How does a small helical protein grip a surface where oily and polar groups lie side by side? This site on a DUF4176 domain-containing protein from Streptococcus spans a helix, neighbouring strands and loops, with aromatic and aliphatic side chains set among glutamines. Burying the oily groups is generally favourable, but a polar group stripped of its water needs a new partner.

Target sequence: MSKKWLPLGTTVTLKNGNQPIMIVGRYQQNKEGQVFDYSGVLNPQGFEDAHSMYLFNESKIDHILFESEFTEYENEYIKQLDAFISMSDNHLK

The starting design is a minibinder of 90 residues: SNAEEAESLAMARLYLQLFKIFLGMVIQEGKKLNKKERKELIKEARELAKMMRKFVREEIKEPKIAKKLVEKMKELFKEMVEEVEEMDKQ

This is the structural model for those sequences.
Amino acid sequence: MSKKWLPLGTTVTLKNGNQPIMIVGRYQQNKEGQVFDYSGVLNPQGFEDAHSMYLFNESKIDHILFESEFTEYENEYIKQLDAFISMSDNHLK
Amino acid sequence: SNAEEAESLAMARLYLQLFKIFLGMVIQEGKKLNKKERKELIKEARELAKMMRKFVREEIKEPKIAKKLVEKMKELFKEMVEEVEEMDKQ
């Protein structure tokens, strides 16, 4: 396992952030084409619309307030995600 | 089987999403380059896309689903090349 992903549903605080964020996605791209490790929604509001999504990298995480658990389905998804990312990252600058 | 088909569809959705991200990264890099450099970028991206299509064929168990995904990937790659080449028109 070359990349350690947090489980979906994990809630974290961000450096310089005001509210906790619950992770709902991985390997997400903004409009400018920049790729981020996670997407999340504010705790306690949750998902409201596309504007309620925040993109951030692992390096911006300050504290883990609640760490969820992986399902077997999620573990399989992550294996496929990592395999594809590894192929892309090794060849494109 | 129904289970293998469902798994193959889920994998196809994931790989298509990731391929679109890859293409988006190429487009953004192309914006930083001159005409000569963009031609080299497209050449490198094409080789990588070939490897990605091979990977997809090997990983997706349902051949019909893999084939459909590969065709979509080729279509999207062509659209990306057109977008990057439009940058030459200044």

All structures here are computed, and every effect on binding is an estimate that no experiment has tested. Each trial makes a mutation in the parent, the best design so far. Residues belong to the binder unless marked as the target's.

## Trial 1: I21R

Q: In helix 1, I21 rests against target Y27 and Q29, with a backbone hydrogen bond to the latter. What does I21R do?

A: It is predicted to weaken binding, and the starting design stays. The model cannot place the variant reliably, but a long, charged side chain probably fits poorly where compact isoleucine sat.

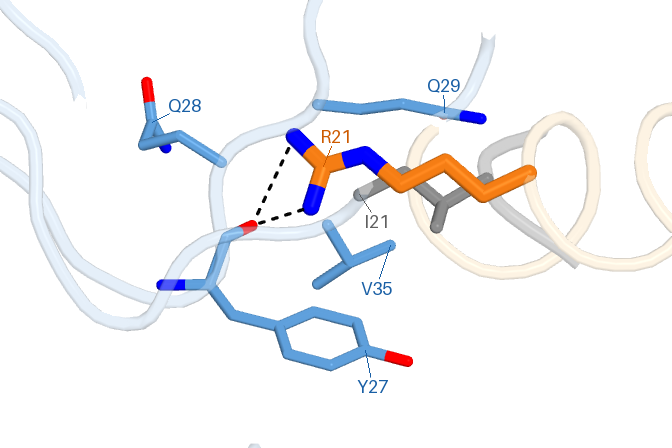
I21R is shown with the old side chain in gray, the new in orange, and target Y27, Q28, Q29 and V35 in blue. In every panel, a dashed line is a polar contact in that particular model; only those that persist from model to model count as bonds in the text.

## Trial 2: E29H

Q: E29, in helix 1, only brushes target K93. Does removing its negative charge through E29H matter?

A: Predicted binding is essentially unchanged, so E29 stays. Histidine finds no lasting partner, suggesting that the glutamate's approach to lysine contributes little.

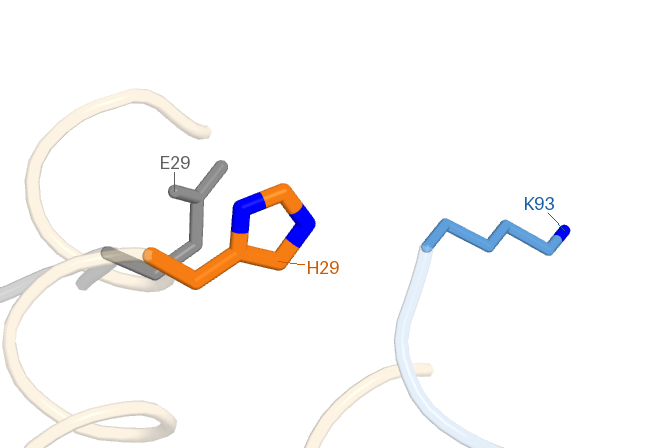
E29H is shown beside target K93.

## Trial 3: M51Y

Q: M51, in helix 2, leans on target H91. What follows from M51Y, which introduces an aromatic ring?

A: Expected affinity is about the same, and the mutation is set aside. Tyrosine lies against target M87 instead, as L48 now also does, apparently an even trade.

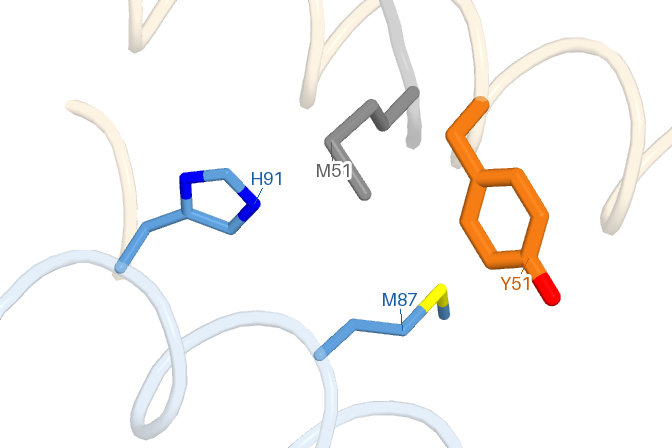
M51Y appears with target M87 and H91.

## Trial 4: E59N

Q: E59, in helix 2, grazes target Q80. How does the shorter, neutral side chain of E59N fare?

A: The modelled interface is about as good as before, and the parent stays. Asparagine makes no steady contact. Y15, F19 and M25 lose packing against target Q80, F84 and L92, respectively, and the contacts do not explain why this costs so little.

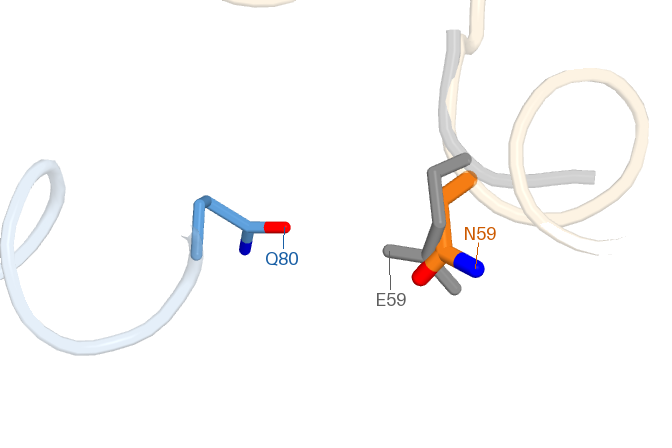
E59N is shown near target Q80.

## Trial 5: L18I

Q: L18, in helix 1, nestles among target Y27, L81 and F84. What happens when L18I moves the side chain's branch point?

A: The modelled interface deteriorates, so leucine is retained. No dependable binding arrangement emerges. Since these residues match in size and are similarly hydrophobic, shape is the likely cause.

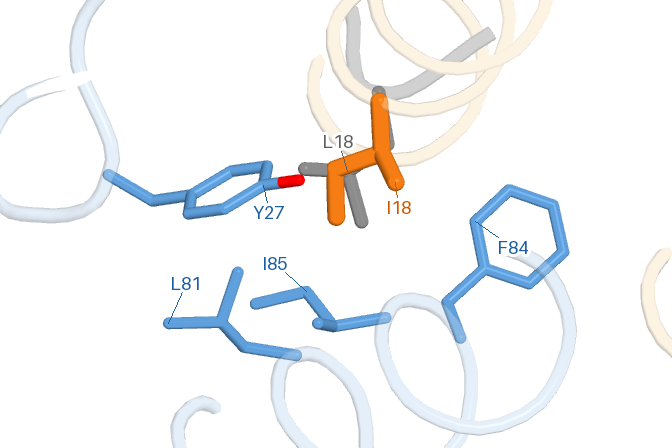
L18I is shown with target Y27, L81, F84 and I85.

## Trial 6: F19L

Q: F19, in helix 1, meets the ring of target F84. What is the effect of making it aliphatic with F19L?

A: The mutation is predicted to destabilize the complex and is dropped. The binder's placement becomes uncertain. Leucine may lack the reach or flat surface with which phenylalanine supports the interface.

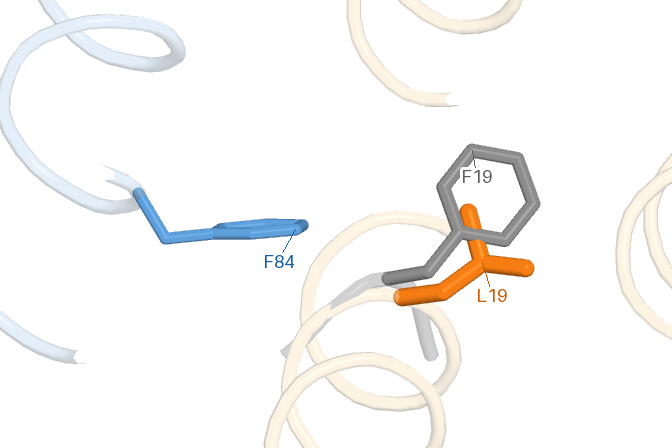
F19L appears beside target F84.

## Trial 7: L18A

Q: L18 spans the target's loop residue Y27 and its helical L81 and F84. What if L18A trims it to a methyl group?

A: Predicted binding is reduced, and L18 stays. Again the complex cannot be modelled with confidence. Alanine probably leaves a gap, and together with isoleucine it suggests that both volume and shape matter here.

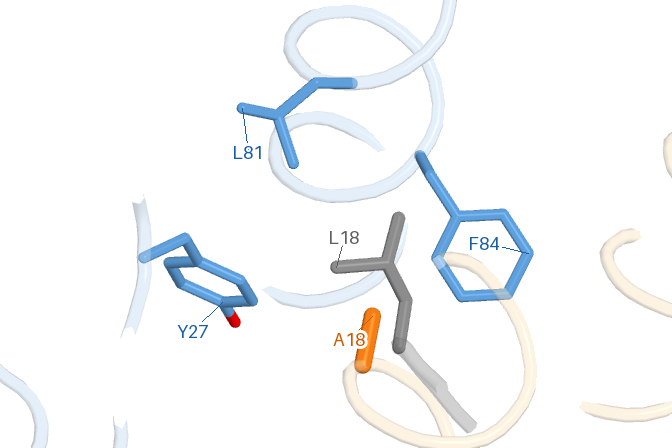
L18A is shown with target Y27, L81 and F84.

## Trial 8: F22Q

Q: F22, in helix 1, lies against target L92. What comes of exchanging its ring for an amide in F22Q?

A: Predicted binding is about the same, and F22 remains. Glutamine hydrogen-bonds to target S88, E44 gains a backbone hydrogen bond with target H91, and L48 meets target M87 and S88. These gains may offset the packing that F19, M25 and M52 lose.

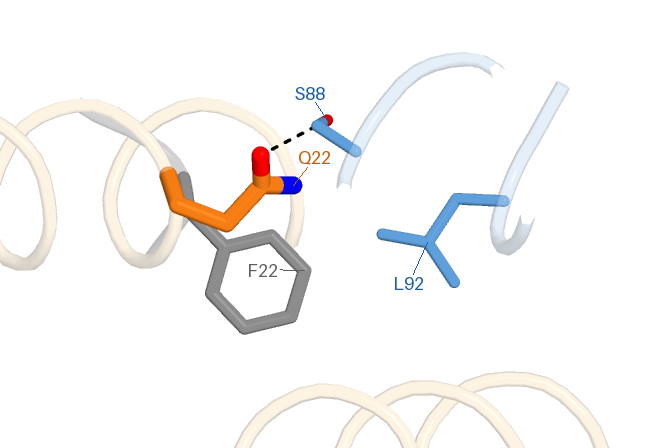
F22Q appears with target S88 and L92.

## Trial 9: L48K

Q: L48, in helix 2, touches target H91, just beyond the target's helix. How does the charged side chain of L48K fare?

A: It is predicted to strengthen binding, and this variant becomes the parent. Lysine hydrogen-bonds to the backbone of target S88, while F22 and M25 lose contact with target L92. Carbonyls at a helix's end often lack partners, which may explain why a positive donor suits this spot.

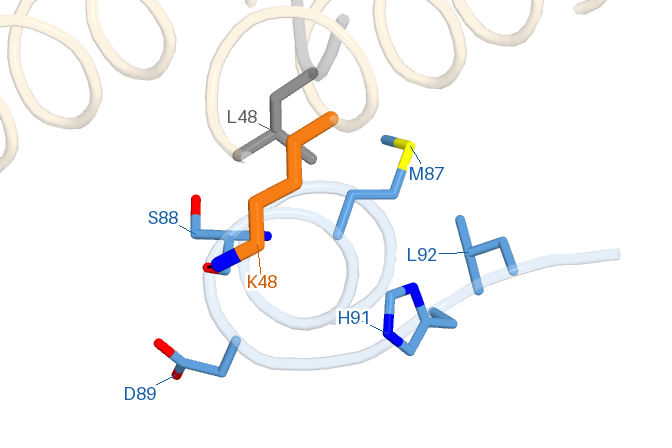
L48K is shown with target M87, S88, D89, H91 and L92.

## Trial 10: F22Q with K48

Q: In the parent carrying K48, F22 rests on target S88. What does F22Q do in this setting?

A: It is expected to reduce affinity, so F22 stays. Glutamine now hydrogen-bonds to target Y27, and F19 loses target F84, although L14 and Q28 gain contacts. With K48 already engaging target S88, the amide may have less to offer in exchange for the ring than it did before.

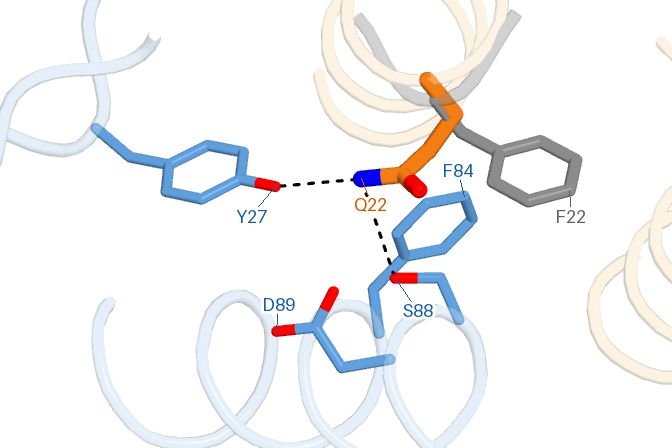
F22Q appears with target Y27, F84, S88 and D89.

## Trial 11: M52V

Q: M52, in helix 2, stretches across target F84, M87 and S88. What results from the shorter, branched side chain of M52V?

A: The modelled interface deteriorates, and methionine is kept. Valine still touches target F84 and M87 but misses S88. F19 and F22 also lose contacts, while L14 and Q28 gain some. Methionine's flexible reach probably helps seat this region.

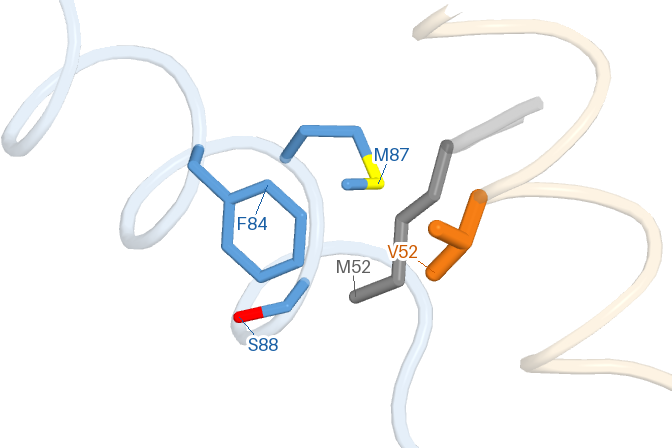
M52V is shown with target F84, M87 and S88.

## Trial 12: F55K

Q: F55, in helix 2, covers target A83, F84 and M87. What does lysine do here, in F55K?

A: Predicted binding is greatly reduced, and the parent stands. No reliable complex emerges. The likely cost is losing a broad ring and bringing a charge to a nonpolar patch that cannot compensate for it.

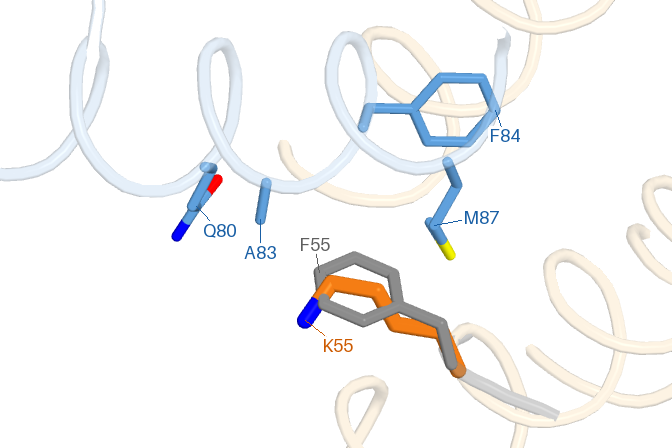
F55K appears with target Q80, A83, F84 and M87.

## Trial 13: M11Q

Q: M11, in helix 1, makes only glancing contact with target Q80 in this parent. What happens when M11Q makes it polar?

A: The mutation is predicted to stabilize the complex, making M11Q/L48K the parent. Glutamine also just grazes target Q80, while L18 gains contact with target I85. An amide may suit this polar edge better, though the local contacts do not explain the gain.

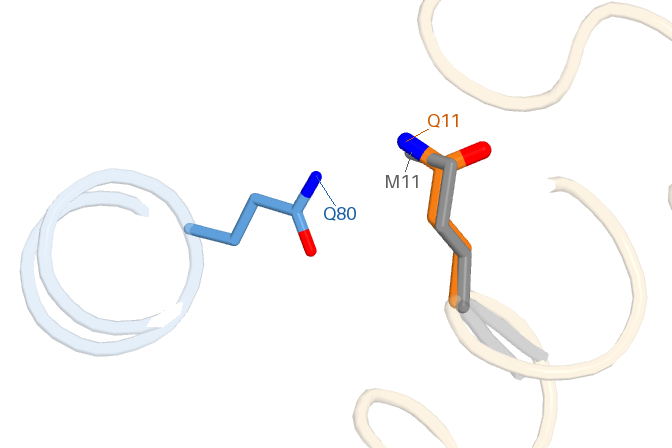
M11Q is shown beside target Q80.

## Trial 14: I21L

Q: I21 sits against target Y27 and Q29. How does its isomer compare, in I21L?

A: The mutation is predicted to weaken binding sharply and is discarded. The model finds no convincing placement. Hydrophobicity alone seems insufficient, and isoleucine's branch close to the backbone may provide the fit.

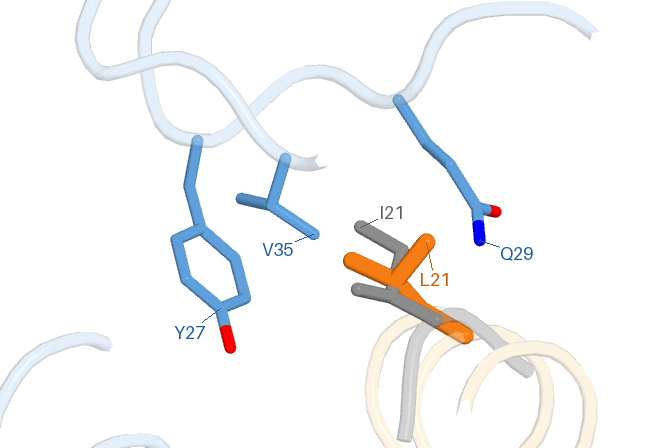
I21L appears with target Y27, Q29 and V35.

## Trial 15: Q17R

Q: Q17, in helix 1, skims target Y27 and Q28. What follows from the longer, positive side chain of Q17R?

A: It is expected to enhance affinity greatly, and M11Q/Q17R/L48K becomes the parent. Arginine hydrogen-bonds to the backbone of target Y27 and to target Y77. L14 gains target L81, while E47 and K48 lose packing on target L92 and S88, respectively. Arginine's reach and branched donor group probably let it bridge the target's loop and helix.

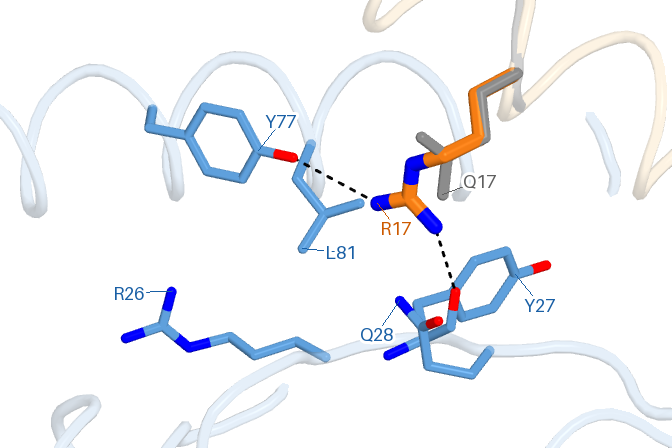
Q17R is shown with target R26, Y27, Q28, Y77 and L81.

## Trial 16: Q11N

Q: Q11 now lies against target Q80. Does shortening it with Q11N matter?

A: Predicted binding is practically unchanged, so Q11 stays. Asparagine scarcely reaches target Q80, and Y15 trades packing for a hydrogen bond to that residue. Polarity may count for more than length at position 11.

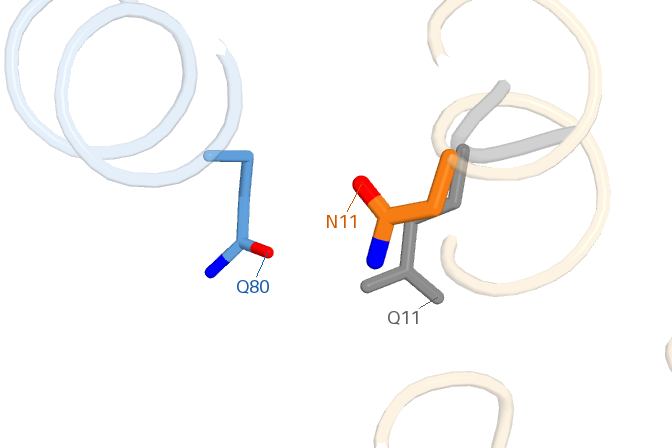
Q11N appears beside target Q80.

## Trial 17: Y15L

Q: Y15, in helix 1, lies across target Q80 and F84. What does Y15L do?

A: The mutation is predicted to weaken binding and is not kept. Leucine retains only target F84, L14 and L18 lose some packing on the target's helix, and E59 approaches the like-charged target E76. Tyrosine's larger ring may help hold the helices in register.

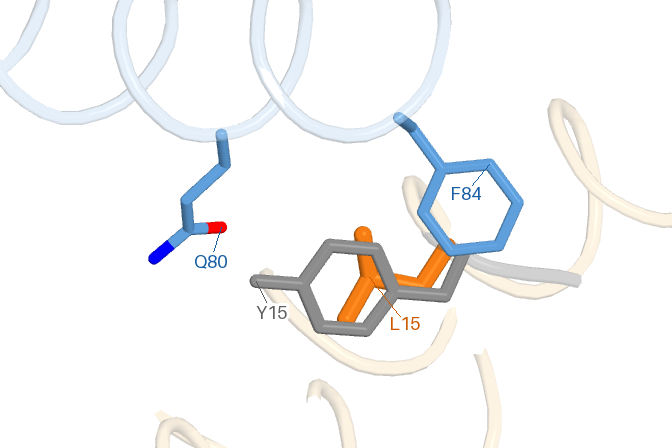
Y15L is shown with target Q80 and F84.

## Trial 18: G24V

Q: G24, in helix 1, hardly reaches target Q29. What comes of adding a side chain with G24V?

A: Expected affinity stays about level, and glycine remains. Valine settles against target Q29, and K48 meets target L92. This added packing may be too peripheral to matter.

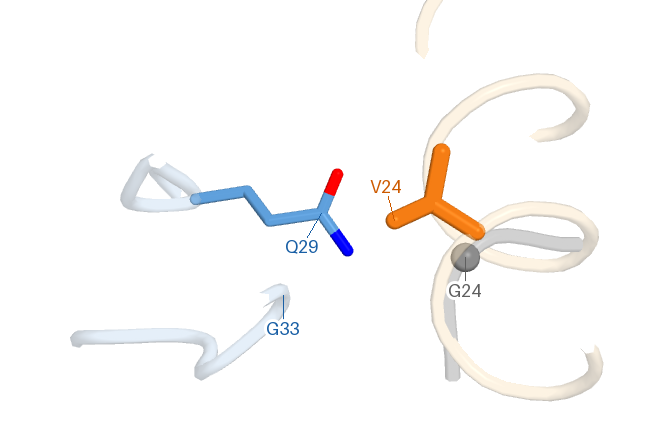
G24V appears with target Q29 and G33.

## Trial 19: I21W

Q: I21 still contacts target Y27 and Q29. How does a large aromatic side chain fare, in I21W?

A: The modelled interface deteriorates severely, so isoleucine stays. The binder has no trustworthy placement. Tryptophan is probably too bulky for a spot that also disfavours arginine and leucine.

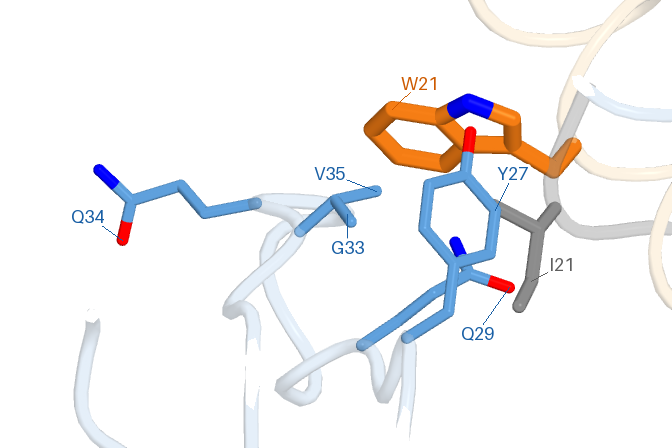
I21W is shown with target Y27, Q29, G33, Q34 and V35.

## The design and its target

The best design overall is M11Q/Q17R/L48K, with a confidently modelled interface and predicted binding far stronger than the starting design's.

Final sequence: SNAEEAESLAQARLYLRLFKIFLGMVIQEGKKLNKKERKELIKEAREKAKMMRKFVREEIKEPKIAKKLVEKMKELFKEMVEEVEEMDKQ

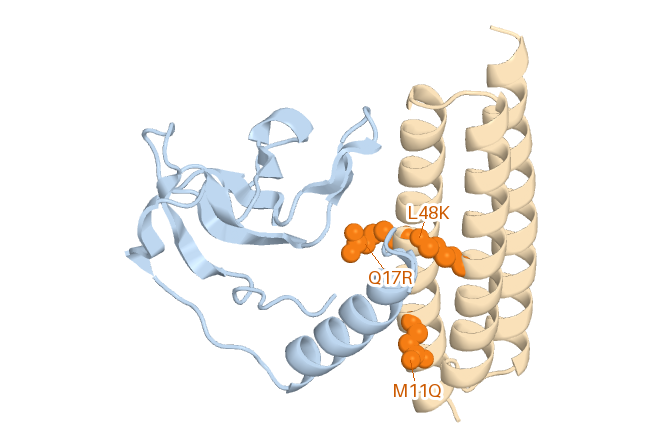
The whole final complex shows the target in pale blue, the binder in pale orange and the side chains of M11Q/Q17R/L48K as orange spheres.

The predictions favour a closely fitted hydrophobic centre: leucine at 18 among target Y27, L81, F84 and I85, and isoleucine at 21 against target Y27 and Q29. Around target F84 they favour aromatic rings at 15, 19 and 55 and a flexible methionine at 52. With K48 present, phenylalanine is also preferred to glutamine at 22.

Around this centre, they favour long hydrogen-bond donors, above all arginine at 17, which reaches target Y77 and the backbone of target Y27. Lysine is preferred at 48, near the end of the target's helix, although its hydrogen bond does not persist in the final model. Either amide serves at 11, and the mutations tried at 24, 29, 51 and 59 make little predicted difference.

The models argue against positive charge at 21 or 55, extra bulk at 21, and smaller side chains at 15, 18, 19 or 52. Even exchanging leucine and isoleucine at 18 or 21 is predicted to weaken binding.